The target was a hemerythrin-like domain-containing protein from Ignavibacteriota.

Target sequence: MQFLEWNDTYNIGVKEIDNQHRGLFDIISKLFTSRMVEPDGKYFFLTLNKFAEYAQVHFSTEERYMQEAQYPKFEEHQREHNLFIAQVLQYVREVQNKKPDIENKTLVFLKEWYLAHILGTDRDLEIFFKTKGFK

Starting nanobody, numbered sequentially along its chain: QVQLAETGGGLVQPGGARTLSCAASESISKILNVGWYRQAPGKPRELVAEIFSLGLTVYGDSLKGRFTISRDNAANTVNLQMNNLAPEDTALYYCNAEGIYGGLLKEYWGQGTQVTVSS

Backbone model:
């Protein structure tokens, strides 16, 4: 299973957010290749924890921008962030406990989330932030 | 930019204990993870212990039970308590931190502190 290839059209035009979307992309890419690097699962577990930490910082950043801009869909967007974090923390626990097939399930979830949220829901932010002149 | 300063190194007798401290120039509560690594002469750098902002701790395989990593937000330090030290623990111990600056993930290293266990 492959993740994605980076494309500059993934950027939404706000530098701090774009940098973090690229950072999340890079960490997920490392998760997809982690079993070739260290097959005993320790590298995957550590990298997933780093991903979870970075995602929380990123969501706080996005929420700050949304609040500053008075984004009308803030609460719906924040709910997606909260649900995602809860699910990632559950995957962290299951990876730690070596649940069967959990690494593959985690990778599928992260890819689908990146497509749906970063490349989907965050496009509404791009449109809105452009009307507000955010860069 | 985060600057890291290690203290607590030095000479110790076998079986002894030592606490290393890593002080950060910025609030450690805003850093994603802080870790201790060590490098003995002629060997690759290896993970000793790592602590994440969410509280997860990870230890190197051969170090479990003798070393404890902890975060002190009031002192803005990450501490490594080392017990029952042996000559094989002799190494340069480095603090490492990862954080986000301008949206970019950045890694920072300290200068290292030498721990020498007499033979």
């Amino acid at each position: 299973m492959q993740f994605l290839e980076w494309n500059d059209t993934y950027n939404i035009g706000v530098k701090e957010i774009d940098n973090q979307h690229r950072g999340l992309f890079d960490i997920i890419s490392k998760l997809f290749t982690s079993r070739m690097v260290e097959p005993d699962g320790k590298y995957f577990f550590l990298t997933l924890n780093k991903f979870a930490e970075y995602a929380q910082v990123h969501f706080s950043t996005e929420e700050r921008y949304m609040q500053e801009a008075q984004y009308p869909k803030f609460e719906e967007h924040q709910r997606e962030h909260n649900l995602f974090i809860a699910q990632v923390l559950q995957y962290v626990r299951e990876v730690q406990n070596k649940k069967p097939d959990i690494e593959n399930k985690t990778l599928v979830f992260l890819k689908e989330w990146y497509l749906a949220h970063i490349l989907g829901t965050d496009r509404d932010l791009e449109i809105f932030f452009k009307t507000k002149g955010f860069k | 930019q985060v600057q890291l300063a290690e203290t607590g190194g030095g000479l110790v007798q076998p079986g002894g204990a030592r606490t290393l401290s890593c002080a950060a120039s910025e609030s450690i509560s805003k850093i994603l993870n802080v870790g201790w690594y060590r490098q003995a002469p002629g060997k690759p750098r290896e993970l000793v212990a790592e602590i994440f902002s969410l509280g997860l701790t990870v230890y190197g395989d051969s170090l479990k039970g003798r070393f404890t990593i902890s975060r002190d937000n009031a002192a803005n330090t990450v501490n490594l308590q080392m017990n029952n030290l042996a000559p094989e623990d002799t190494a340069l111990y480095y603090c490492n931190a990862e954080g986000i600056y301008g949206g970019l993930l950045k890694e920072y290293w300290g200068q290292g502190t030498q721990v020498t266990v007499s033979s």

All structures were modelled, and computation rather than measurement decided whether a change strengthened, weakened or preserved binding.

## Variant 1

We began with Phe52→Met/Gly102→His. In CDR2, Phe52 lay against the target's Asn49, Lys50 and Glu53, while the backbone of Gly102 in CDR3 hydrogen-bonded to target Asn19. Predicted binding was reduced. No reliable pose emerged, so either the lost aromatic ring or the bulk added at the glycine could have been responsible.

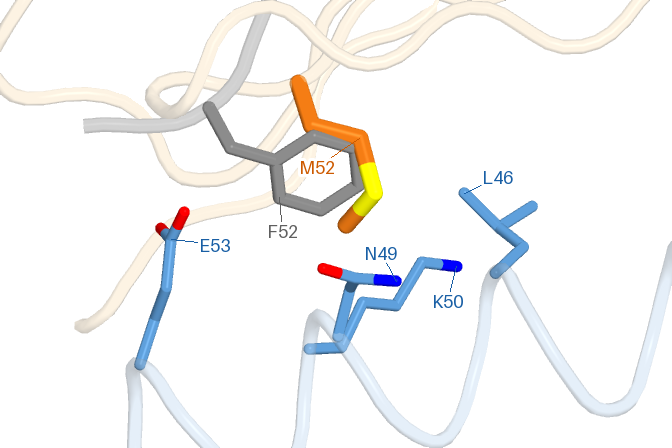
Phe52→Met near target Leu46, Asn49, Lys50 and Glu53, with the old side chain gray, the new one orange and the target's residues blue. The close-ups each come from a single predicted structure, whose polar contacts are dashed; only those that persist from model to model count as bonds in the text.

## Variant 2

Next came Ser53→Gly/Gly103→Gln. The serine, in CDR2, hydrogen-bonded to target Glu53, and the CDR3 glycine's backbone to target Tyr54. This variant was expected to be a weaker binder. It could not be placed with confidence; perhaps the hydroxyl was missed, or glutamine restricted the loop.

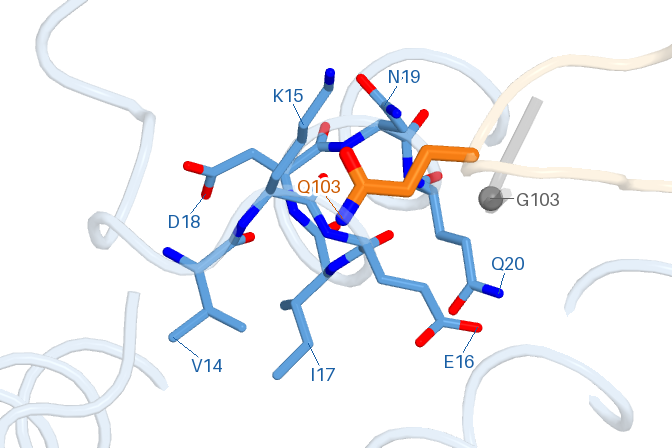
Gly103→Gln beside the target stretch from Val14 to Gln20.

## Variant 3

Val34→Met/Leu56→Asp paired a CDR1 residue lacking steady target contact with a CDR2 leucine resting on target Phe45 and Asn49. Predicted binding improved, and this became the incumbent.

The pose shifted. Asp56 met target Leu46, while Met34 still made no steady contact. In CDR1, Lys30 gained a salt bridge to target Glu53, Asn33 hydrogen-bonded to target Lys50, and Leu32 moved onto that lysine. The new seating may explain the gain, though neither substitution was tested alone.

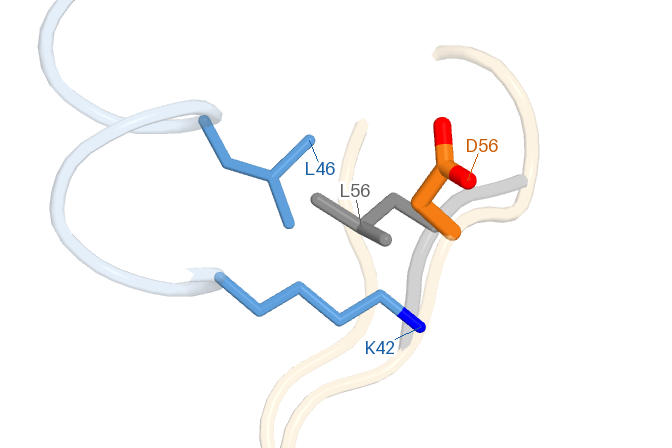
Leu56→Asp with target Lys42 and Leu46.

## Variant 4

Leu104→Phe/Leu105→Gln altered neighbours in CDR3. Leu104 only grazed target Glu16, Asn19, Gln20 and Tyr54. Leu105 nestled against target Gly23, Ile27 and Tyr54, its backbone also hydrogen-bonding to that tyrosine. Predicted binding fell sharply, and no dependable pose remained. Polar glutamine plausibly suited this hydrophobic patch poorly, although phenylalanine may have contributed.

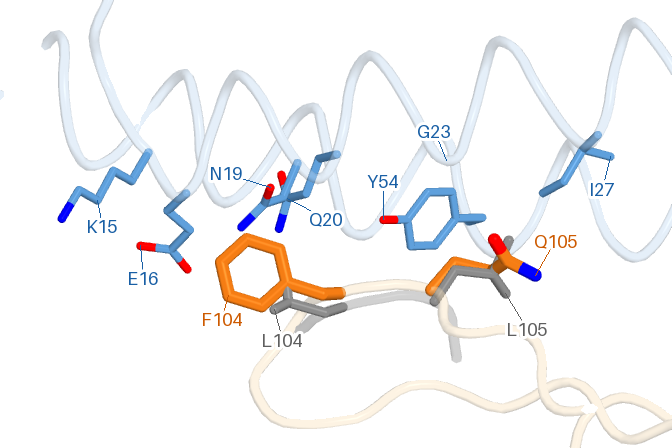
Leu104→Phe/Leu105→Gln among target Asn19, Gln20, Gly23, Ile27 and Tyr54.

## Variant 5

In Lys30→Tyr/Ile100→Phe, aromatics replaced the CDR1 lysine paired with target Glu53 and the CDR3 isoleucine touching target Tyr54. A much weaker binder was expected. With the pose uncertain, a lost charge and crowding by the rings both remained possible causes.

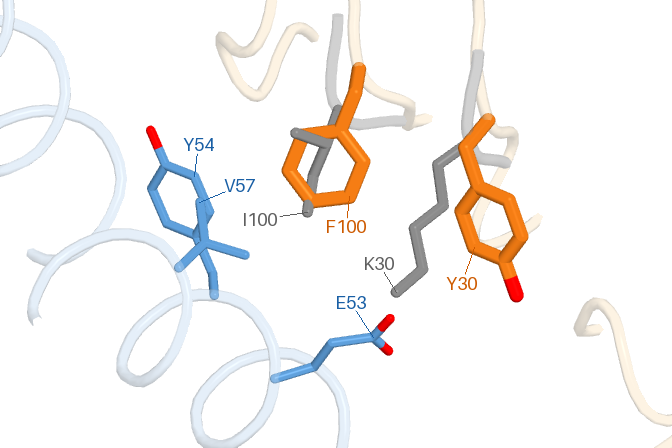
Lys30→Tyr/Ile100→Phe near target Glu53, Tyr54 and Val57.

## Variant 6

Thr57→Ser/Glu107→Val involved a CDR2 backbone hydrogen bond to target Lys42 and a CDR3 salt bridge to the target's own Lys30. Predicted binding was greatly reduced, with no trustworthy pose. Serine could in principle keep a backbone bond, whereas valine cannot form a salt bridge, making the lost glutamate the likelier, though unproven, cause.

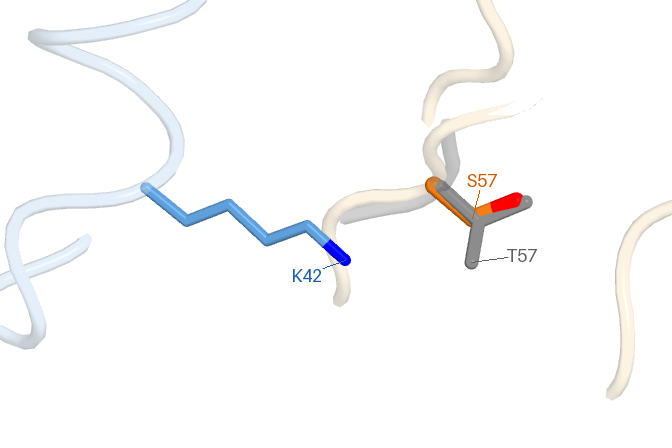
Thr57→Ser beside target Lys42.

## Variant 7

Val58→Trp enlarged a CDR2 residue tucked against target Glu38, Lys42 and Tyr43. On its own, it cut predicted binding severely. The model found no convincing placement, suggesting that a site that accommodated valine had no room for an indole ring.

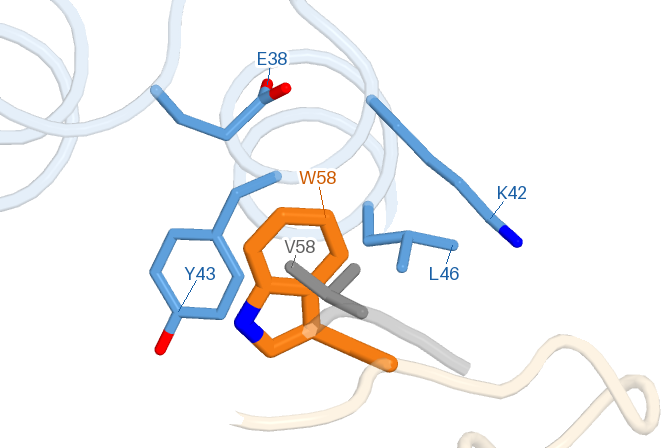
Val58→Trp with target Glu38, Lys42, Tyr43 and Leu46.

## Variant 8

Lys30→Leu/Phe52→Arg changed the binder's salt-bridge partner for target Glu53 and the ring now resting on target Tyr43 and Leu46. The variant was expected to bind far more weakly, and its pose was unresolved. Arginine would bring positive charge to a hydrophobic patch near target Lys50, though the loss of the binder's lysine may also have mattered.

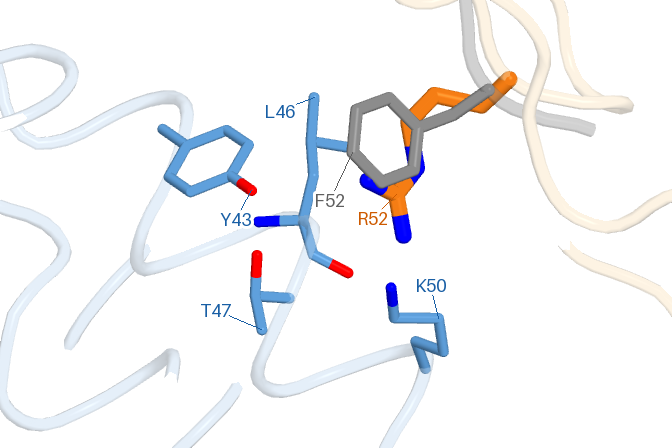
Phe52→Arg near target Tyr43, Leu46, Thr47 and Lys50.

## Variant 9

Leu54→Ser changed a CDR2 residue that had no steady target contact in the current pose. A stronger binder was predicted, and it took over as incumbent.

Ser54 just brushed target Leu46, and the binder's Asp56 now lay against target Lys42. Shedding an unused hydrophobic side chain may have let the loop settle. The salt bridge from binder Lys30 to target Glu53 disappeared, so it was apparently dispensable.

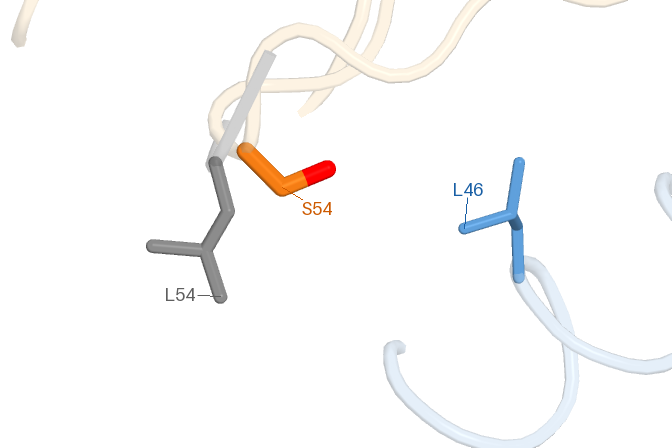
Leu54→Ser beside target Leu46.

## Variant 10

Asn33→Ser shortened the CDR1 residue hydrogen-bonded to target Lys50. Predicted binding was essentially unchanged, and the incumbent stayed. Serine kept the bond, suggesting that either small polar group served. The binder's Glu50 and Phe52 also gained contacts with that lysine, without evident benefit.

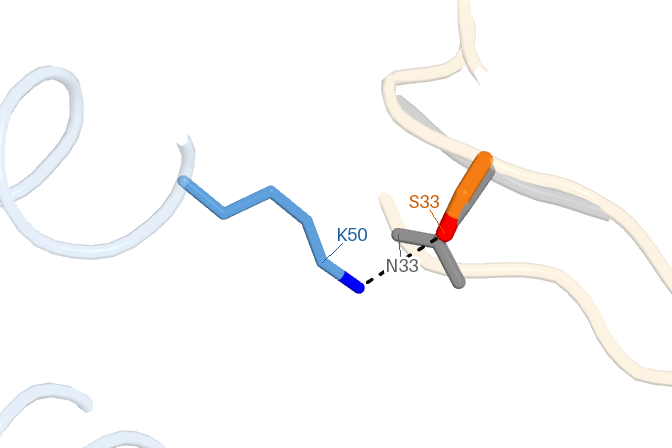
Asn33→Ser with target Lys50.

## Variant 11

Leu105→Gly removed the CDR3 side chain lying on target Gly23, Ile27 and Tyr54. Predicted binding dropped steeply, and no credible pose was found. This isolated the leucine's importance: glycine could still offer the backbone hydrogen bond to Tyr54, but probably left the patch uncovered and the loop looser.

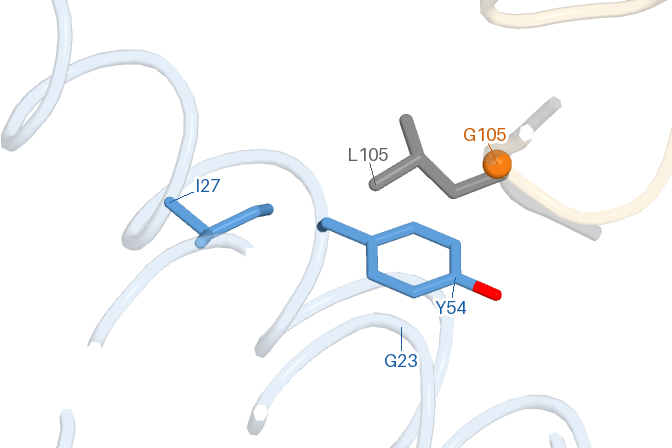
Leu105→Gly near target Gly23, Ile27 and Tyr54.

## Variant 12

Leu32→Met/Asn33→Ser changed both CDR1 residues touching target Lys50, one through packing and one through a hydrogen bond. Predicted binding was improved, giving a new incumbent.

Met32 reached target Glu53 as well as Lys50, and Ser33 kept the hydrogen bond. The binder's Glu50 formed a salt bridge with Lys50 and, along with framework Leu47, contacted target Tyr43. Since serine alone had been neutral, methionine's flexible reach probably made the difference, perhaps with serine's help.

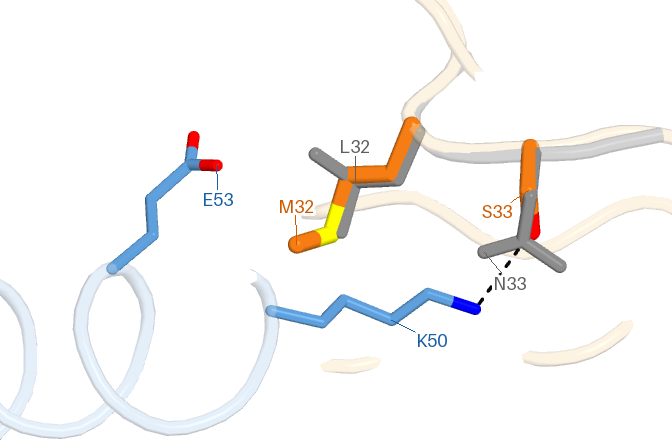
Leu32→Met/Asn33→Ser with target Lys50 and Glu53.

## Variant 13

Met32→Gly/Ile100→Met replaced the methionine spanning target Lys50 and Glu53 and the isoleucine against target Glu53 and Tyr54. We saw reduced predicted binding. Gly32 scarcely reached Tyr54, Met100 lay on Tyr54 and Val57, and the binder's Gly103 lost its backbone bond to Tyr54. Thinner packing around target Lys50 and Glu53 was a plausible cause.

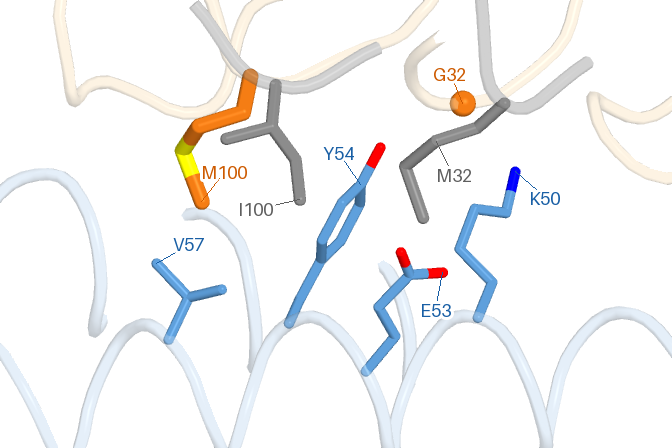
Met32→Gly/Ile100→Met near target Lys50, Glu53, Tyr54 and Val57.

## Variant 14

Tyr101→Arg changed a CDR3 residue with no steady hold on the target. Predicted binding stayed about level, and the incumbent was retained. Arginine made no steady contact either, which probably explains the tolerance. The binder's Leu47 and Glu50 let go of target Tyr43 at no apparent cost.

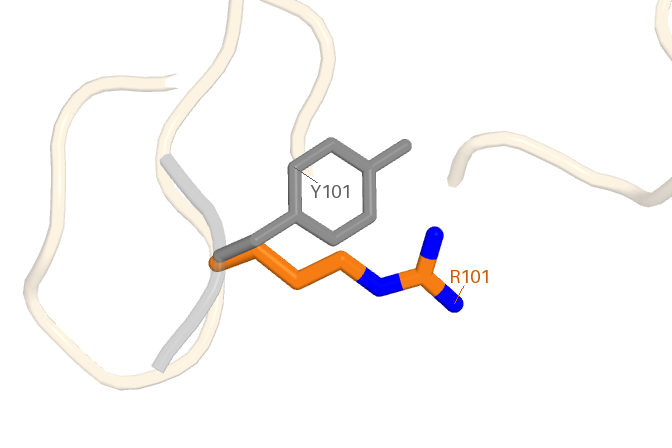
Tyr101→Arg, with no target residue close enough to draw.

## Variant 15

Ser33→Trp/Thr57→Asp altered two hydrogen-bonding residues, partners of target Lys50 and, through the backbone, Lys42. The result was expected to be a much weaker binder. The pose moved: Trp33 leaned on Lys50 without the bond, Met32 lost that lysine, and Asp57 had no steady contact. Tryptophan's bulk may have displaced the binder, but aspartate could share the blame.

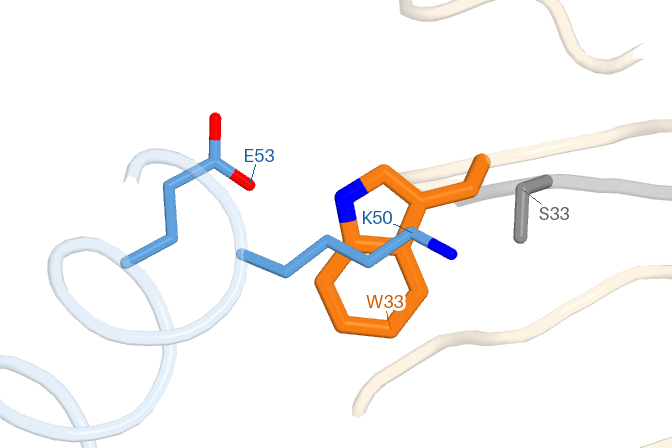
Ser33→Trp beside target Lys50 and Glu53.

## Variant 16

Ser33→Ala/Leu104→Met removed the hydroxyl bonded to target Lys50 and replaced the leucine skimming target Glu16, Asn19, Gln20 and Tyr54. Predicted binding was strongly reduced. Met104 touched Asn19, but Ala33 made no steady contact, and the binder's Glu50 lost its salt bridge to Lys50. Losing two polar partners for that lysine seemed the likeliest reason, although methionine was not tested separately.

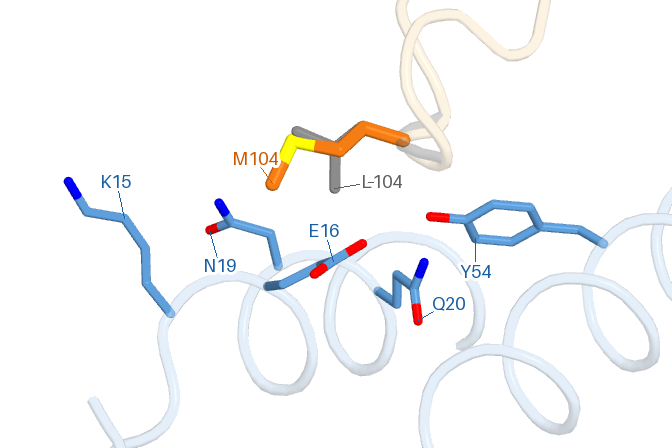
Leu104→Met near target Glu16, Asn19, Gln20 and Tyr54.

## Variant 17

Ile31→Phe/Tyr101→Arg changed a CDR1 and a CDR3 residue, neither in steady contact with the target. The variant was expected to be a stronger binder and became the incumbent.

Neither new side chain engaged the target. The binder's Leu47 and Glu50 lost target Tyr43, and Gly103 lost its bond to Tyr54. Arginine alone had been neutral, pointing to Phe31 or the combination, but the contacts did not explain the gain.

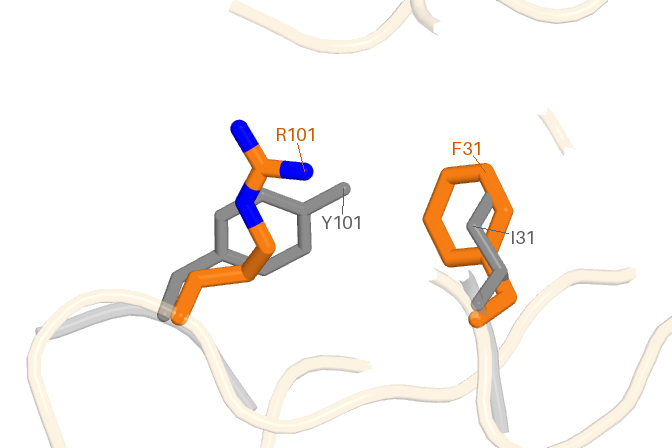
Ile31→Phe/Tyr101→Arg, with no target residue near enough to show.

## What the predictions favored

Variant 17 was the best overall, with a confidently modelled interface and far stronger predicted binding than the start. It carried Ile31→Phe/Leu32→Met/Asn33→Ser/Val34→Met/Leu54→Ser/Leu56→Asp/Tyr101→Arg.

Final sequence: QVQLAETGGGLVQPGGARTLSCAASESISKFMSMGWYRQAPGKPRELVAEIFSSGDTVYGDSLKGRFTISRDNAANTVNLQMNNLAPEDTALYYCNAEGIRGGLLKEYWGQGTQVTVSS

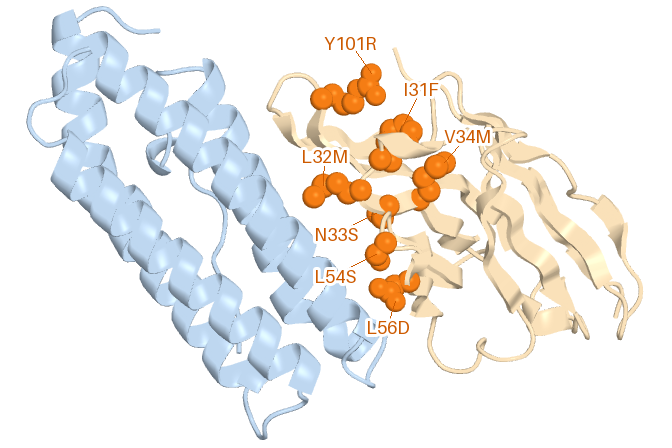
The final complex, with the target pale blue, the binder pale orange and side chains that differ from the start as orange spheres.

The predictions favored surrounding target Lys50 with a small hydrogen-bonding residue at binder position 33, acidic Glu50 and Glu98, and packing from Met32 and Phe52. The binder's Glu98 and Glu107 also paired with target Lys30.

Hydrophobic contacts completed the grip: binder Leu105 on target Gly23, Ile27 and Tyr54, Ile100 on Tyr54, Phe52 on Tyr43 and Leu46, and compact Val58 on Glu38 and Tyr43. Nearby, the favored CDR2 had a small polar Ser54, with Asp56 and the Thr57 backbone meeting target Lys42.

The clearest things to avoid were tryptophan-sized bulk at binder position 58 and removal of the Leu105 side chain. On less direct evidence from paired substitutions, the predictions also disfavored losing the hydrogen bond at 33, the ring at 52 or the negative charge at 107.